# Mutational analysis of a minibinder designed against endoribonuclease YbeY

Target, YbeY from a Gammaproteobacteria bacterium: MLRPPTVDIQWVADRTCLDVSDDDIVEWINACSIETGQTNMEVAVRIVDENEIADLNRQYRDKSSPTNVLSFDNGALDESGKVLLGDIVICASVVSDEAEKQGKLASAHFAHMLVHGFLHLSGHDHLDELDAKKMEAVEVKILGVIGITDPYIENNG

Starting minibinder, 67 residues: GLRRVIYPLTVKIEGEPRLYRTFATVLEDEDDEDEDEVTAEIEIDGKTYPVTFERSPKHEANVLIPQ

In silico complex, binder last:
């Protein structure tokens, strides 16, 4: 029996550009938890502005520009044995701008970034082509469960 | 001059089983970087806590908030 995840939602940025509710985020993380089998855990979802994510990107990834999503894995156990999986940090304005340029809903692009960040916390990576394809397949499956069209269709033709 | 330094924190509040994650943003200059400790304010579930933690090369810290 799966325990629902604990989702700590930290809105630092103005949420008006995303059209995403707290209930949406909880639903999407629940879908990630089910598909990956990551149970009895907590994840922090932090929505930030360009300044904060650029500073984080510079400080922890040695890159000088904003990015759409960063993940910070953790793994600590609380007193009840629940694992603190880590943080998914998403830049609201970058996601909104990318969605507009790609002709997507901002909410759909946000959900994709959230799923992507979660998979990194759960041990997926995309360092080589095979691992990237495996991760994309899991992303597409989760996005399908939550009603979001495969974001990789245009790239595959 | 001053620069923003962001510290990812894992926070334990005494008497609670749960751990919390947050990011503390601190304005620092070159003299502050020589200090062994960092003082900041953080917010957990709408409540603000003053915290002090040891500076580390990774800029990450574990914080205990006593009751």

The site on YbeY comprised a helix bearing Glu52, Asp55, Leu56, Gln59 and Tyr60, strands bearing Asp8, Glu42, Phe72, Leu84 and Asp87, and loop residues Asn74 and Glu79. The binder met it mainly through its first two strands and their connecting loop. All structures and outcomes were computed, and none was measured.

## 1. Mutant R21I

R21I was predicted to destabilize the complex severely. Binder Arg21, on the second strand, had lain against target Leu84 and formed a salt bridge with Asp87. Isoleucine cannot pair with a carboxylate, which may explain why the mutant could not be placed reliably on YbeY.

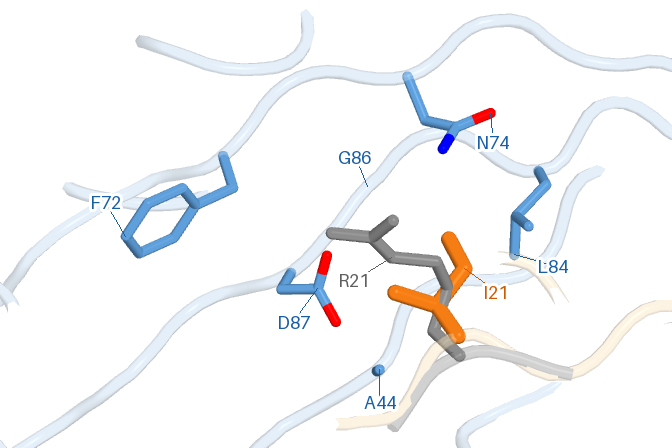
R21I overlaid on the earlier pose near target Leu84 and Asp87, with the old side chain gray, the new one orange and target residues blue. Only one of the repeated predictions is pictured each time, with dashes for its possible hydrogen bonds; the discussion ignores those that don't recur across predictions.

## 2. Mutant R18E

R18E behaved in the model as a badly compromised binder, with no dependable binding mode. Binder loop residue Arg18 had formed salt bridges with target Asp8 and Glu42. Glutamate would repel both, presumably outweighing any attraction to target Lys82.

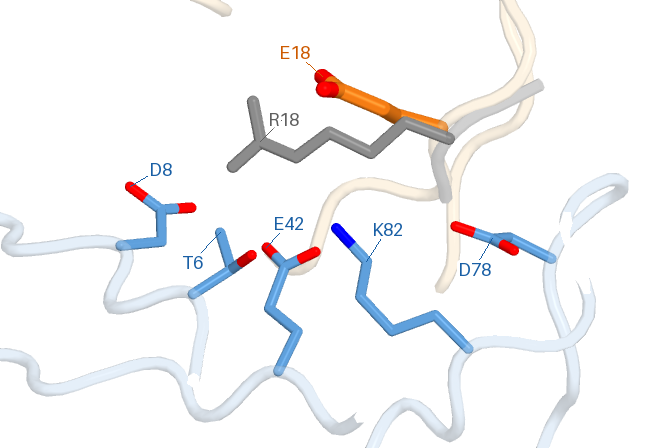
R18E beside target Asp8, Glu42 and Lys82.

## 3. Mutant R21L

R21L was expected to bind far less tightly than the starting design. Its placement was again uncertain. Leucine lacks isoleucine's branching near the backbone, so their shared result pointed to the loss of arginine's charge and reach toward target Asp87.

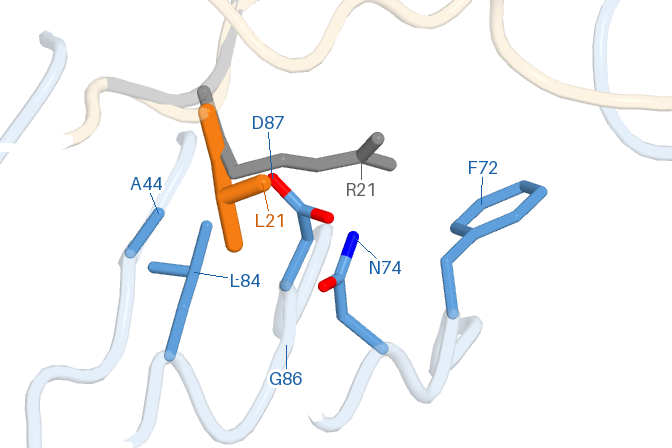
R21L overlaid on the earlier pose near target Leu84 and Asp87.

## 4. Mutant P17K/E33L

P17K/E33L was predicted to stabilize the complex and became the best design so far. Like the proline, binder Lys17 rested against target Glu79 and hydrogen-bonded to it, backbone to backbone. Position 33 made no lasting contact, and binder Leu19 lost touch with target Ala76. A positive charge may suit this acidic loop, but no new salt bridge appeared, and neither mutation was tested alone.

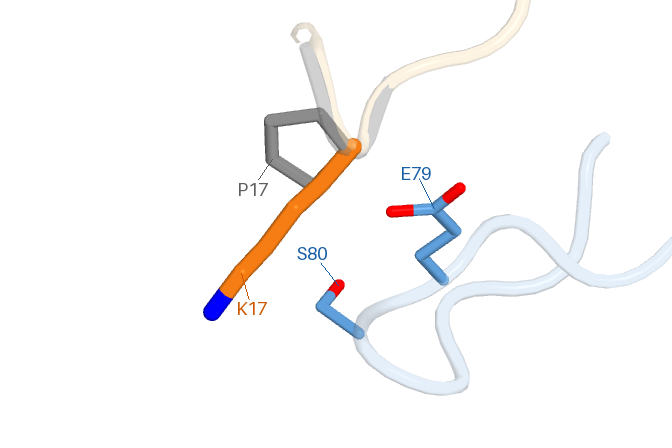
P17K beside target Glu79 and Ser80.

## 5. Mutant V5R

V5R behaved as a poorer predicted binder than P17K/E33L. Valine and arginine at this first-strand position both merely grazed target Gln59. Binder Leu19 lost contact with target Leu84, but the local contacts offered no explanation.

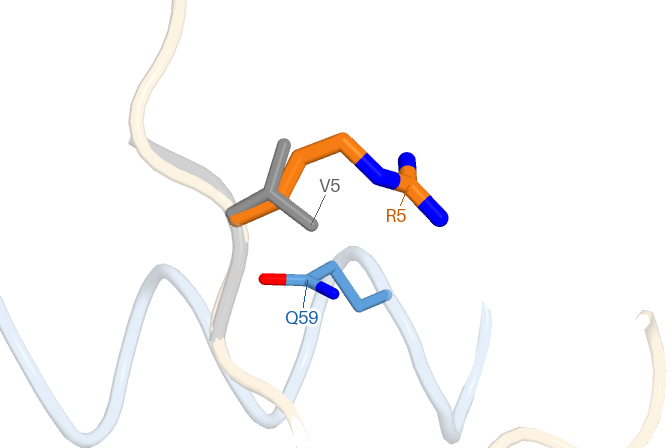
V5R beside target Gln59.

## 6. Mutant I6V

Added to P17K/E33L, I6V was expected to tighten binding and was carried forward. Binder Val6 kept the contacts with target Asp55 and Leu56 and the backbone hydrogen bond to Gln59, while giving up those with Glu52 and Tyr60. Binder Arg4 now settled against Asp55, suggesting that the shorter side chain let the strand sit better along the helix.

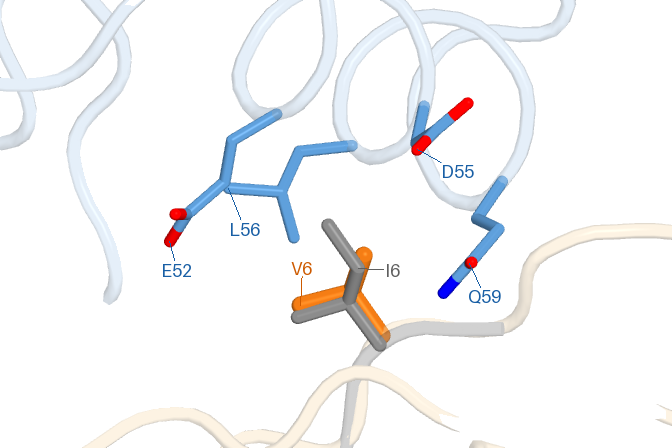
I6V beside target Glu52, Asp55, Leu56 and Gln59.

## 7. Mutant E60N

E60N destabilized the modelled complex relative to I6V/P17K/E33L. This binder loop residue exchanged a glancing contact with target Tyr60 for one with Asn74. Binder His59 gained contacts with target Tyr60 and Phe72, but these apparently did not offset the loss of binder Lys58's backbone hydrogen bond to Tyr60.

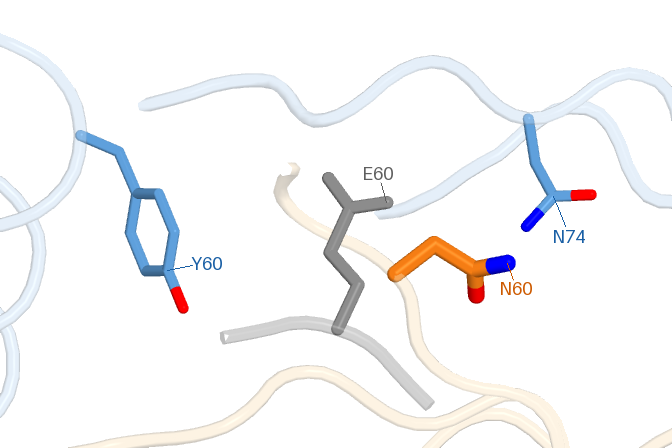
E60N near target Tyr60 and Asn74.

## 8. Mutant P8K/K12E

P8K/K12E behaved as a severely compromised binder in the prediction. Binder Lys8 kept proline's contact with target Tyr60 and also reached Phe72, while Glu12 replaced a salt bridge to target Glu79 with opposing negative charges. Binder Thr10 lost its hydrogen bond to target Asn74, and binder Arg18 its bridge to target Asp8. Repulsion was a plausible cause, though the mutations were not separated.

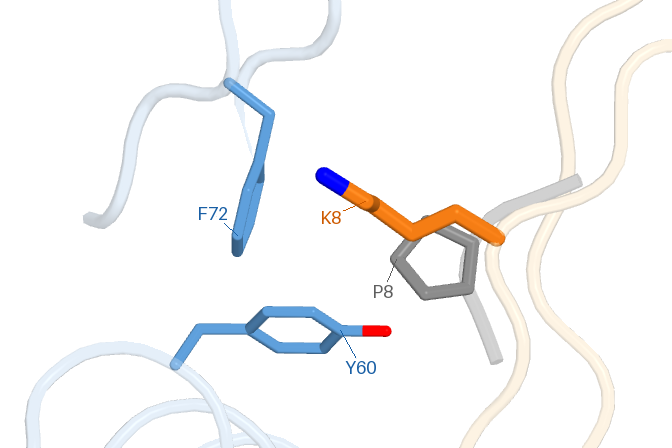
P8K beside target Tyr60 and Phe72.

## 9. Mutant V6I/L27E

V6I/L27E was expected to bind less tightly than the best design so far. Binder Ile6 regained target Glu52 and Tyr60, but binder Arg4 no longer lay against target Asp55, reversing the earlier change. Binder position 27 had no persistent target contact, although an indirect effect remained possible.

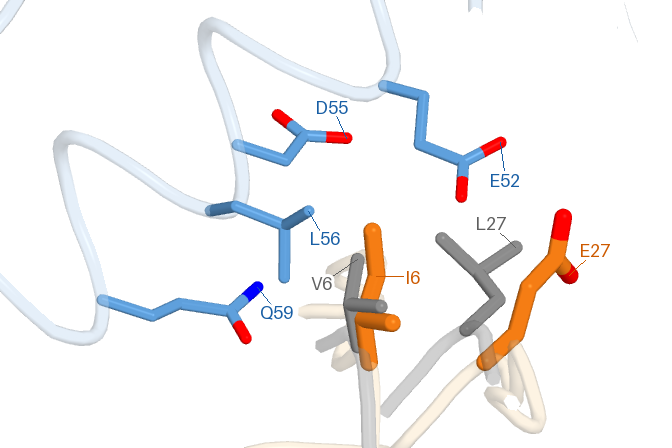
V6I/L27E, with target Glu52, Asp55, Leu56 and Gln59 drawn.

## 10. Mutant H59P

H59P was predicted to destabilize the complex. Binder His59 had brushed target Gln59 and Tyr60, whereas proline brushed only Gln59. Binder Lys58 lost its hydrogen bond to Tyr60, perhaps because proline constrained the loop backbone.

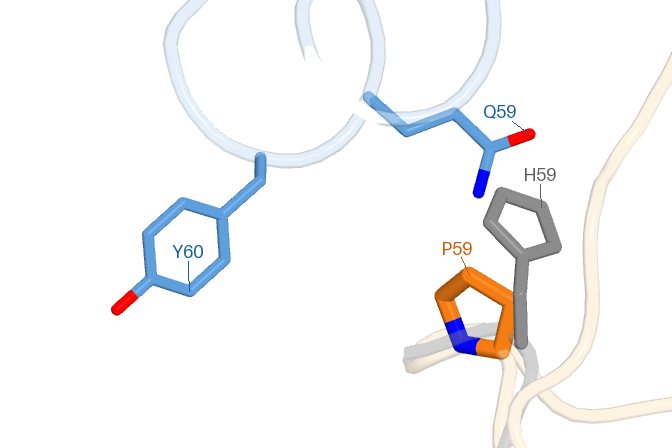
H59P beside target Gln59 and Tyr60.

## 11. Mutant V6I/E16Q

V6I/E16Q behaved as a weaker binder in the model. Binder Ile6 again reached target Glu52 and Tyr60, while loop position 16 only skimmed target Glu79, charged or not. The result agreed with a preference for valine without isolating it.

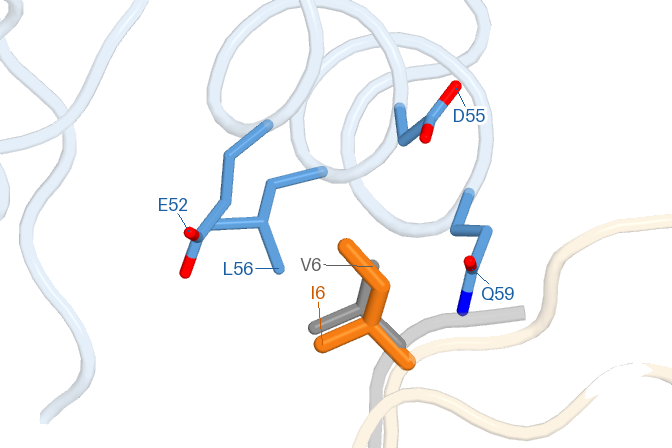
V6I beside target Glu52, Asp55, Leu56 and Gln59.

## 12. Mutant V5R

Retested alongside Val6, V5R was expected to bind less tightly than the best design so far. Binder Arg5 now lay more fully against target Gln59, and binder Val6 and His59 gained contacts with target Tyr60. However, binder Lys58's hydrogen bond to that tyrosine disappeared, so the added contacts brought no net benefit.

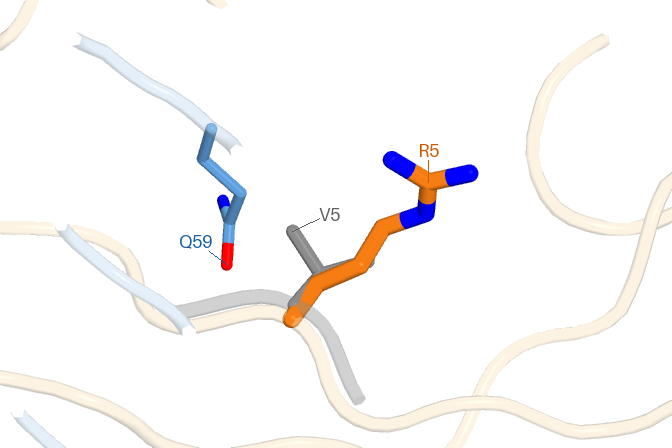
V5R next to target Gln59.

## 13. Mutant V6I/P50T

V6I/P50T destabilized the predicted complex. Binder Ile6 again extended to target Glu52, while position 50, on the fourth strand, stayed clear of YbeY. Isoleucine was common to this and the other weakened reversions, making it the likelier cause.

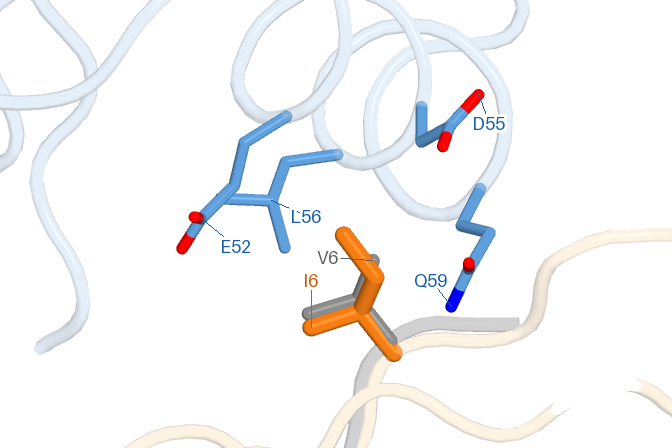
V6I against target Glu52, Asp55, Leu56 and Gln59.

## 14. Mutant L19F/R21L

L19F/R21L behaved as a far poorer predicted binder and had no trustworthy orientation on YbeY. Binder Leu19 had rested against target Asp78 and Leu84, beside Arg21's bridge to Asp87. Because R21L alone had been similarly damaging, phenylalanine's own effect could not be judged.

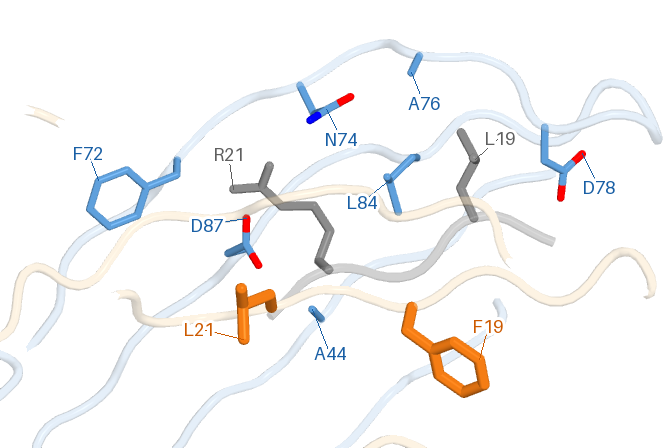
L19F/R21L overlaid on the earlier pose near target Asp78, Leu84 and Asp87.

## 15. Mutant V5Q/L19M

V5Q/L19M was expected to bind far less tightly than the best design so far. Binder Gln5 gained a hydrogen bond to target Arg58, and binder Met19 traded target Leu84 for Ala76. Binder Val6 lost target Asp55, and binder Lys58 lost target Tyr60. Either mutation may have unsettled the fit.

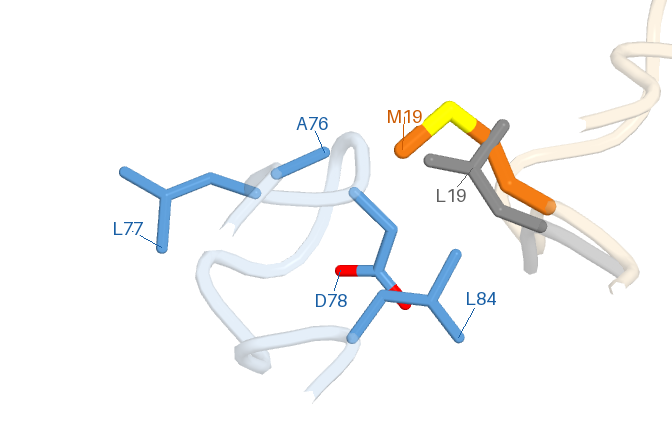
L19M among target Ala76, Asp78 and Leu84.

## 16. Mutant R3Y/F23Y

R3Y/F23Y was predicted to destabilize the complex severely, leaving its arrangement unresolved. Binder Arg3 had sat near the like-charged target Arg58, while binder Phe23 had nestled among target Arg46, Leu56, Phe72, Asp87 and Val89. A tyrosine hydroxyl may fit poorly in that partly hydrophobic pocket, but R3Y could also have contributed.

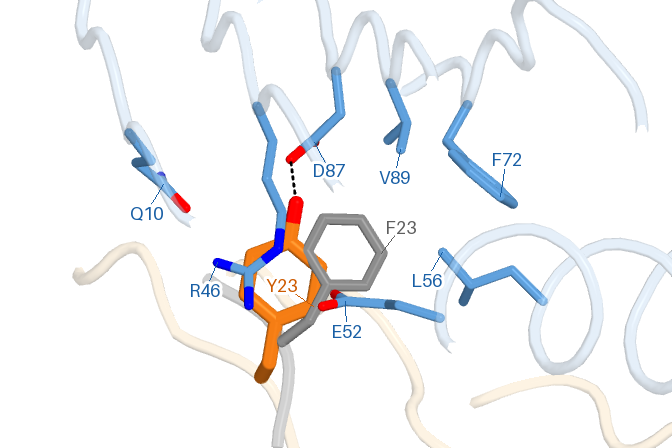
F23Y among target Arg46, Leu56, Phe72, Asp87 and Val89.

## The best design and the preferences of the site

The best design was I6V/P17K/E33L, which ranked far above the start and had a confidently predicted interface.

Final sequence: GLRRVVYPLTVKIEGEKRLYRTFATVLEDEDDLDEDEVTAEIEIDGKTYPVTFERSPKHEANVLIPQ

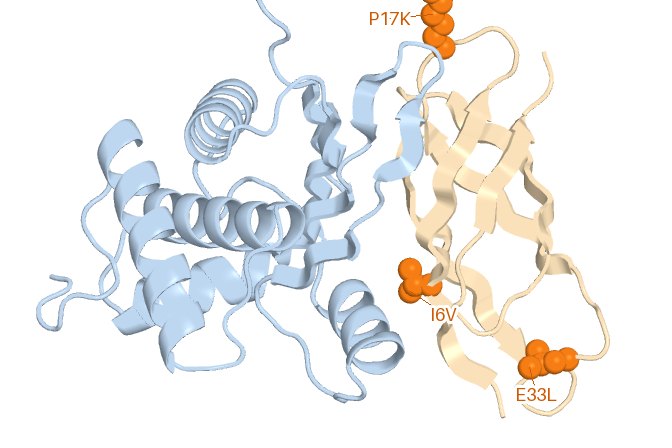
The final complex, with YbeY pale blue, the binder pale orange and the mutated side chains as orange spheres.

The predictions favored positive binder side chains facing YbeY's carboxylates. The evidence was clearest for Arg21 at target Asp87 and Arg18 at target Asp8 and Glu42. Binder Lys12 at target Glu79 and binder Arg4 at target Asp55 fitted the same pattern. Lys17 and Leu33 were supported only as a pair.

Among nonpolar positions, the predictions favored valine over isoleucine at binder position 6, against target Leu56. They also supported keeping binder Leu19 against target Leu84 and binder Phe23 in its pocket, although both were changed only in double mutants. Binder Lys58's backbone hydrogen bond to target Tyr60 appeared worth preserving, since its loss often accompanied weaker predicted binding.

The changes to avoid, on these predictions, were aliphatic residues at binder position 21, acids at 18 and probably 12, arginine at 5, proline at 59 and asparagine at 60.